# Shaping a minibinder against a pyruvate/ketoisovalerate oxidoreductase domain

The target is a protein from unclassified Elusimicrobiota that contains a pyruvate/ketoisovalerate oxidoreductase catalytic domain, and the chain shown may be just one domain of it. The site spans two helical stretches, a strand and nearby loops.

Target sequence: MSVFNIYLCGVGGQGIGLLAAALAQAAERSGLKVIACDTHGLAQRGGVVSSHIRLGDGALTPLVPEGGADLVLALERLEALRGAAQYLKAGGKVFYYDTAYQPVSVRSGKAKYPSAEEVKKAVEELGGTAAAVNAGELRDPRMQNSALLGRLAAEGAVPGLAAGALEEVLKEIAPGASLEENLAIFRAAAKP

Starting 88-residue minibinder: MSAEERIKEFVEKYAKEHGLTVKQRAERPGIFVLIFDDGEQLALVWIDAKARPYIFGFSEEEAEELERKVEEYFEKNPEVKEEVKRRN

Nothing here is measured: every structure and binding effect is a computational prediction. Each mutant is compared with the baseline, the best design so far. Substituted residues always belong to the binder, and the residues they touch belong to the target.

## The binder's strands and the target's helices

We begin with valine in place of Phe56, whose ring rests against the target's Leu81, Lys112, Tyr113, Pro114 and Glu118. The mutant is predicted to bind about as tightly as the baseline, which stays unchanged. Valine reaches only Leu81 and Pro114, but the binder shifts, bringing its Pro29 and Phe32 against the target's Glu125. Those contacts may offset the loss.

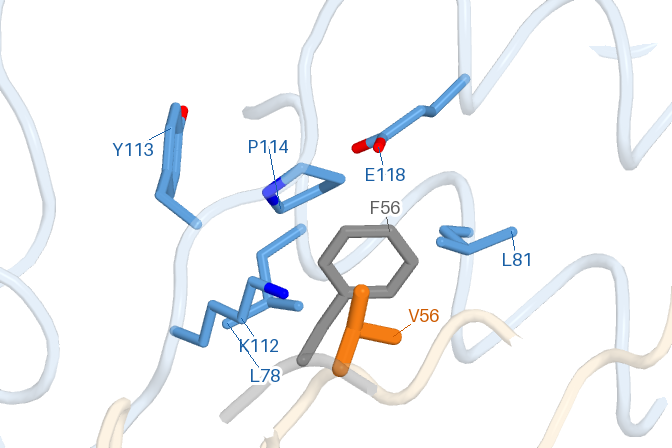
Valine in place of Phe56 near the target's Leu81, Lys112 and Pro114, with the old side chain gray, the new one orange and target residues blue. Each close-up shows one of several predicted models, with close polar atoms joined by dashes; only those that persist from model to model count as bonds in the text.

Next is phenylalanine in place of Leu34, a strand residue with no lasting target contact. The computed effect on binding is strongly favorable, and this becomes the baseline. The ring lies against Arg82, Ala85 and Gln86, while the binder's Phe32 settles onto Ala85 and Ala122. The larger side chain probably covers helix surface that leucine leaves open.

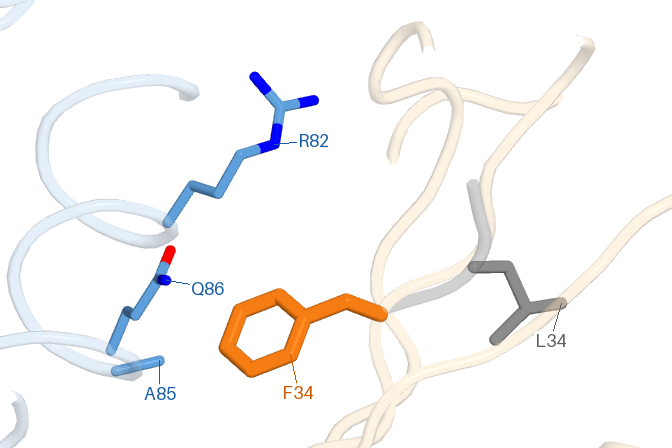
Phenylalanine in place of Leu34, with the target's Arg82, Ala85 and Gln86.

One mutant pairs methionine in place of Arg52, which sits near the similarly charged Lys121, with leucine in place of Glu62, which forms a salt bridge with Arg107. Predicted binding drops sharply. Neither new residue holds a contact, and the binder shifts, lifting its Phe32 off Ala85 and Ala122. Losing the salt bridge may outweigh any relief from repulsion, though the substitutions cannot be judged separately.

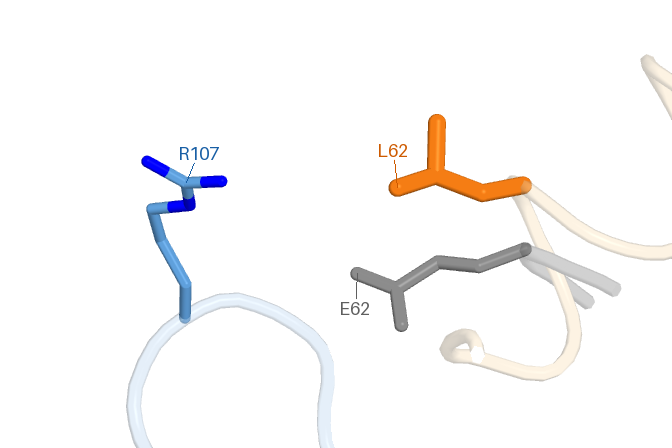
Leucine in place of Glu62, with the target's Arg107.

Now the binder takes glycine in place of Arg28 and lysine in place of Trp46. The arginine touches Gly67 and hydrogen-bonds to the backbone of Ala84 and Leu88; the tryptophan covers Lys121, Ala122 and Glu125, hydrogen-bonding to that glutamate. What follows is a large predicted impairment. The binder docks differently, with Gly28 making no steady contact and Lys46 engaging only Glu125. A new salt bridge there seems poor compensation for both lost side chains.

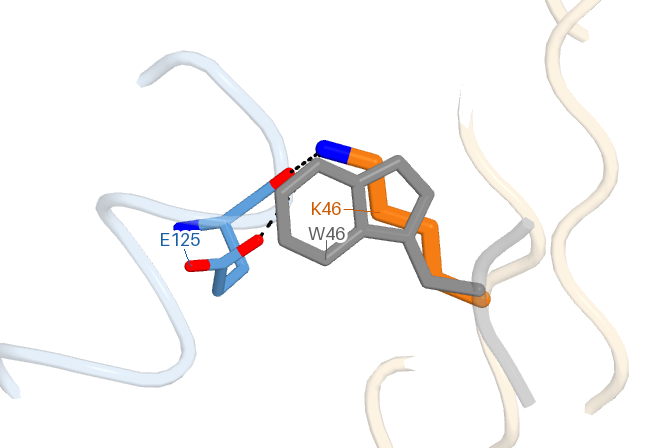
Lysine in place of Trp46 beside the target's Glu125, with the old binder laid onto the new pose.

Consider histidine in place of the binder's Leu42, which leans on Arg107, plus glycine in place of Ala49, whose backbone hydrogen-bonds to Glu125. This mutant is expected to come out far behind the baseline. His42 touches Arg82 instead, Gly49 loses the hydrogen bond, and the binder's Phe32 again leaves Ala85 and Ala122 as the pose shifts. Either the polar ring or a more flexible loop could be responsible.

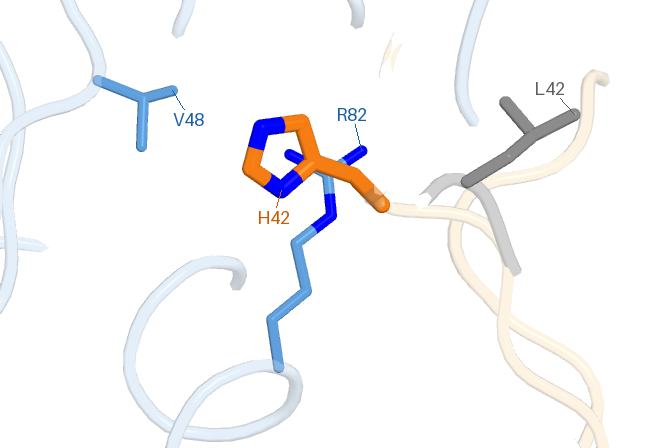
Histidine in place of Leu42 near the target's Val48 and Arg82, with the old binder laid onto the new pose.

## Around the target's Lys112 and Arg82

Histidine in place of Phe56 comes with aspartate in place of Gly57. The phenylalanine spans the patch around Leu81 and Pro114, and the glycine pairs backbone to backbone with Lys112. The complex is predicted to be far weaker than the baseline. No reliable pose emerges, so any explanation is tentative: a more polar ring and an added charge may both sit badly in this close approach.

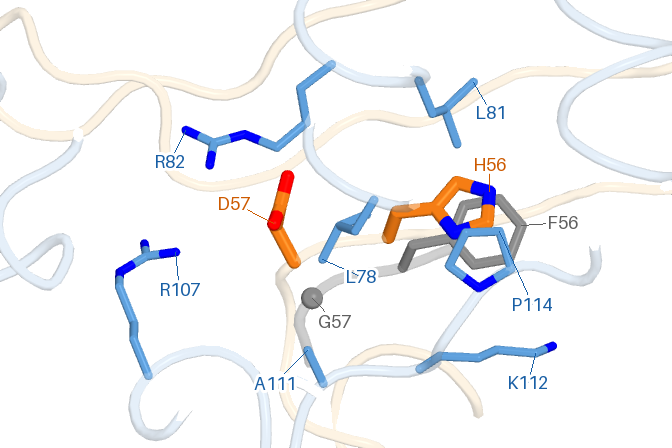
Histidine and aspartate in place of Phe56 and Gly57, near the target's Leu78, Leu81, Lys112 and Pro114.

Another mutant has proline in place of Gln41, which touches and hydrogen-bonds to Arg82, and threonine in place of Ser59, which only grazes Lys110 and Lys112. The predicted effect is favorable, and both substitutions join Phe34 in the baseline. Pro41 nestles against Val48 and Arg82, and Thr59 meets Gly109. The added packing plausibly outweighs the lost hydrogen bond and a lost salt bridge between the binder's Asp48 and Lys121, but neither substitution can claim the credit alone.

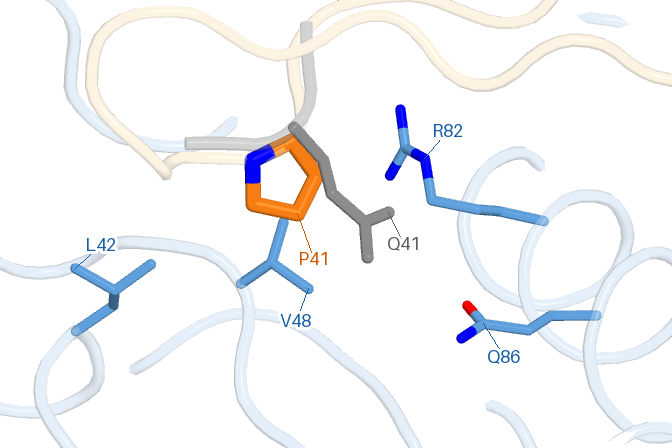
Proline in place of Gln41, with the target's Leu42, Val48, Arg82 and Gln86.

Then comes tyrosine in place of Phe34, which lies on Arg82, Ala85 and Gln86, alongside serine in place of Ala49, the backbone partner of Glu125. Modelled binding falls. Tyr34 keeps Arg82 but trades its other packing for a hydrogen bond to the Gln86 backbone, and Ser49 adds a hydrogen bond to Glu125. The binder's Lys23 also loses its salt bridge with Glu66. New hydrogen bonds may gain little when they compete with water.

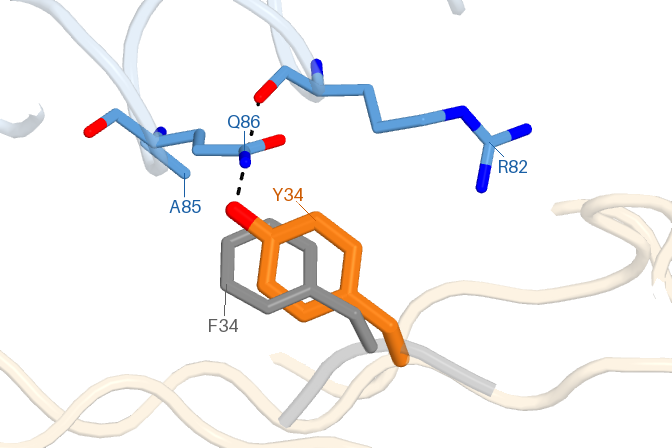
Tyrosine in place of Phe34, with the target's Arg82, Ala85 and Gln86.

The binder next receives glutamate in place of Pro41, which contacts Val48 and Arg82, and histidine in place of Asp48, whose negative charge lies near Glu125. The predicted result is weaker binding. Glu41 turns to Ser105 and His48 hydrogen-bonds to Glu125, but the binder shifts and its Phe32 leaves Ala85, Ala122 and Leu126. The lost packing probably costs more than removing the repulsion saves.

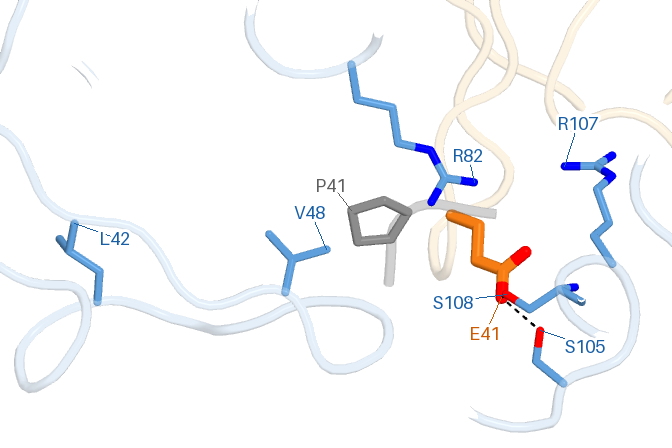
Glutamate in place of Pro41, with the target's Val48, Arg82, Ser105 and Arg107.

Isoleucine in place of Phe56 again alters the residue covering Leu81, Pro114 and their neighbors. This mutant is expected to land far behind the baseline. The complex has no dependable pose, and the contacts do not explain why similarly branched valine is tolerated, although valine was tried on the starting design.

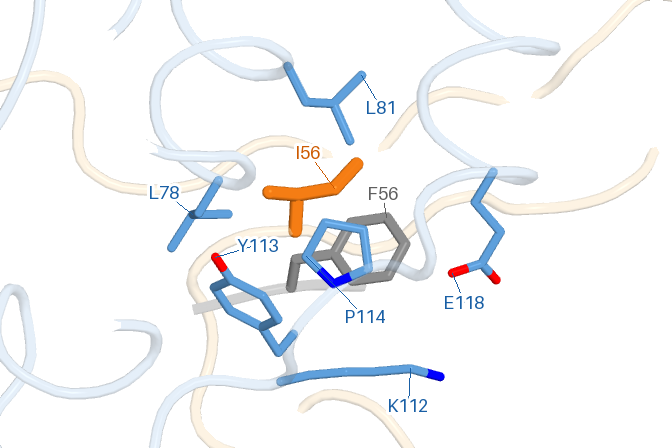
Isoleucine in place of Phe56, with the target's Leu81, Lys112, Tyr113, Pro114 and Glu118.

## The binder's loops and neighboring strands

Leucine in place of Glu27, which has no regular partner, accompanies glutamine in place of Glu40, which hydrogen-bonds to the Val48 backbone. The mutant is predicted to bind far less tightly than the baseline. Gln40 switches to the Val104 backbone, and Leu27 lands on Ala85 and Leu126, both of which the binder's Phe32 gives up along with Ala122. The leucine may be displacing a better occupant, though the glutamine could also matter.

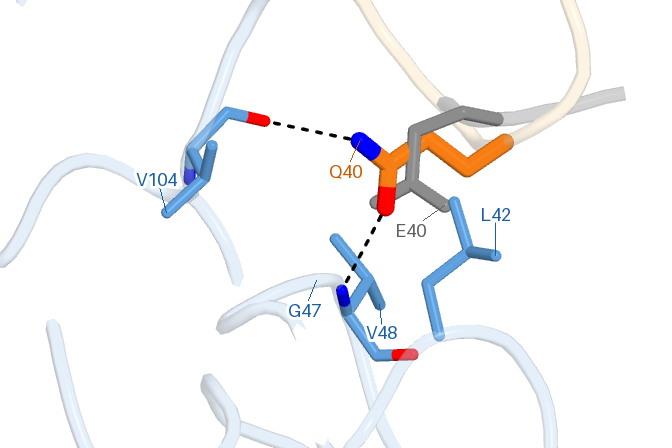
Glutamine in place of Glu40, with the target's Leu42, Gly47, Val48 and Val104.

Serine in place of Gly57 changes only the loop residue paired with the Lys112 backbone. The computed verdict is unfavorable. That hydrogen bond survives, while the salt bridge from the binder's Lys23 to Glu66 disappears. The local contacts offer no explanation, but a loop that prefers glycine's small size or backbone freedom would fit both this and the aspartate mutant.

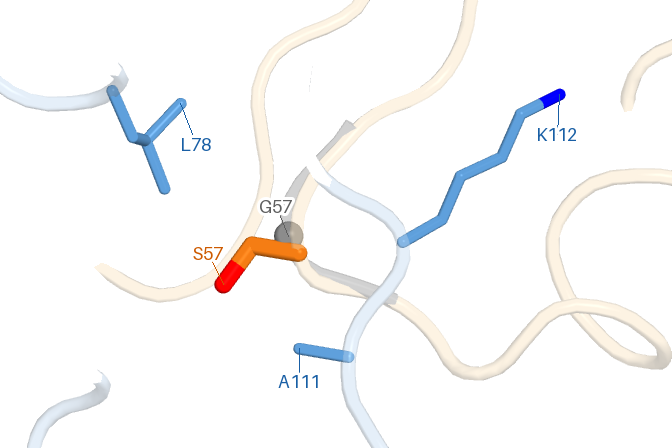
Serine in place of Gly57, with the target's Leu78, Ala111 and Lys112.

Serine in place of Ala26 and threonine in place of Ile55 alter residues that merely brush Glu66 and Lys112, respectively. Predicted binding drops steeply. Ser26 has no steady contact and Thr55 still just brushes Lys112, so the interface does not account for it. Added polarity might disturb the binder's own fold.

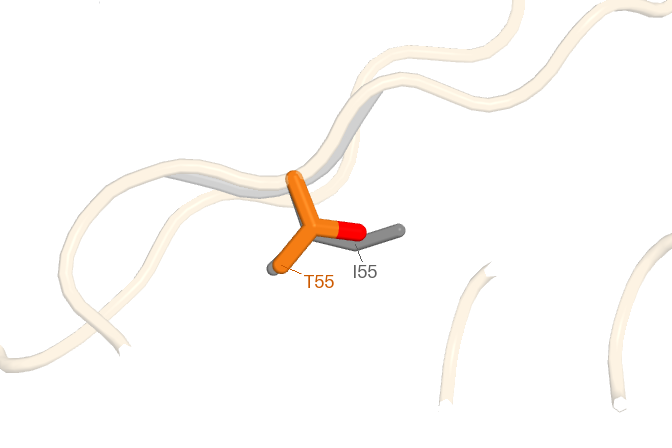
Threonine in place of Ile55, with no target residue close enough to be drawn.

## The helix around the target's Glu125

Lysine in place of Trp46 now appears alone, replacing the ring that spans Lys121, Ala122 and Glu125. A large impairment is predicted. Lysine forms a salt bridge with Glu125 but misses the other residues, and the binder's Phe32 loses its patch. This substitution is damaging even with Arg28 intact, suggesting that broad coverage matters more here than charge pairing.

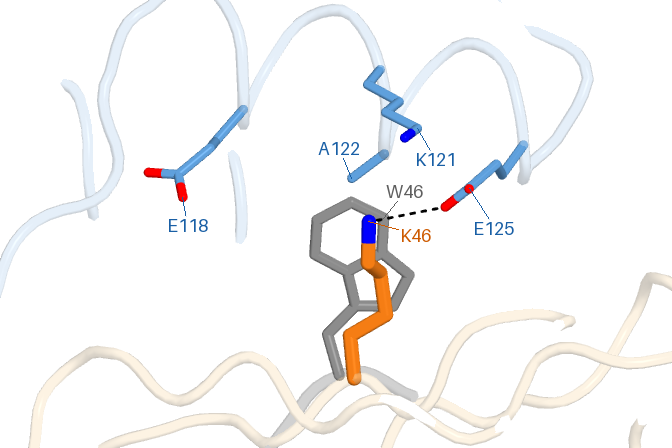
Lysine in place of Trp46, with the target's Glu118, Lys121, Ala122 and Glu125.

Alanine in place of that same Trp46 is combined with lysine in place of Arg25, which hydrogen-bonds to the Ala85 backbone. The mutant is expected to fall far behind the baseline. No trustworthy pose is found. Losing the tryptophan's surface would fit the earlier results, but the contribution of Lys25 is unknown.

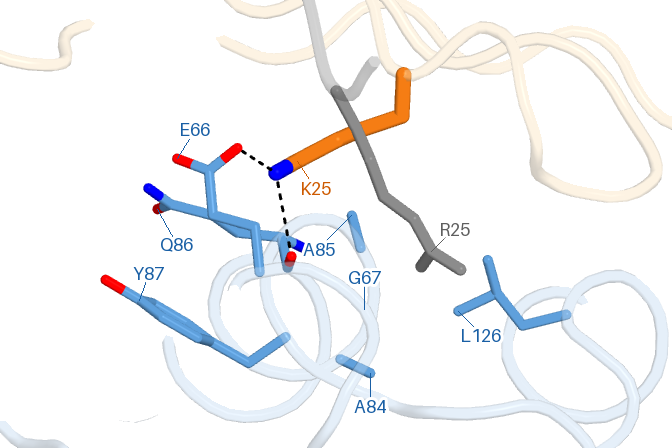
Lysine in place of Arg25, with the target's Glu66, Ala84, Ala85 and Gln86.

## What this target wants

The best design carries Phe34, Pro41 and Thr59. It is predicted to bind far better than the starting design, with a confidently modelled interface.

Final sequence: MSAEERIKEFVEKYAKEHGLTVKQRAERPGIFVFIFDDGEPLALVWIDAKARPYIFGFTEEEAEELERKVEEYFEKNPEVKEEVKRRN

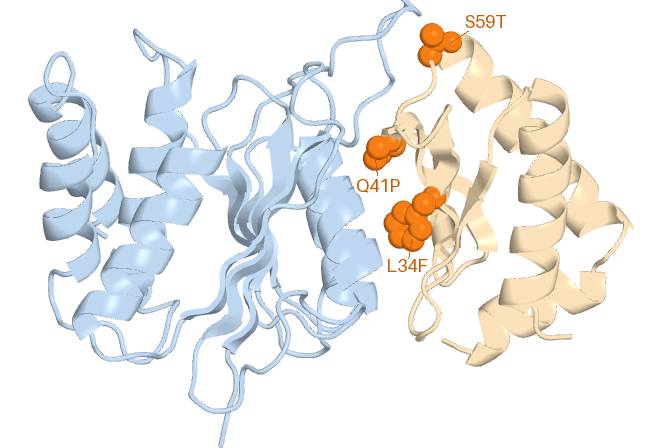
The whole final complex, with the target pale blue, the binder pale orange and the side chains that differ from the start as orange spheres.

The predictions favor broad aromatic side chains on the binder's strands: Phe34 against Arg82, Ala85 and Gln86, and Trp46 across Lys121, Ala122 and Glu125. The binder's Phe32 loses its hold around Ala85 and Ala122 in several weaker mutants, so that packing looks worth protecting. Phe56 is the safest choice over Leu81 and Pro114, although valine is tolerated in the starting design.

At the edges, the predictions favor compact Pro41 together with Thr59, and glycine at binder position 57, where the backbone pairs with the target's Lys112. They argue against lysine at 46, isoleucine at 56 and serine at 57, and more broadly against giving up packed surface for a new hydrogen bond or salt bridge.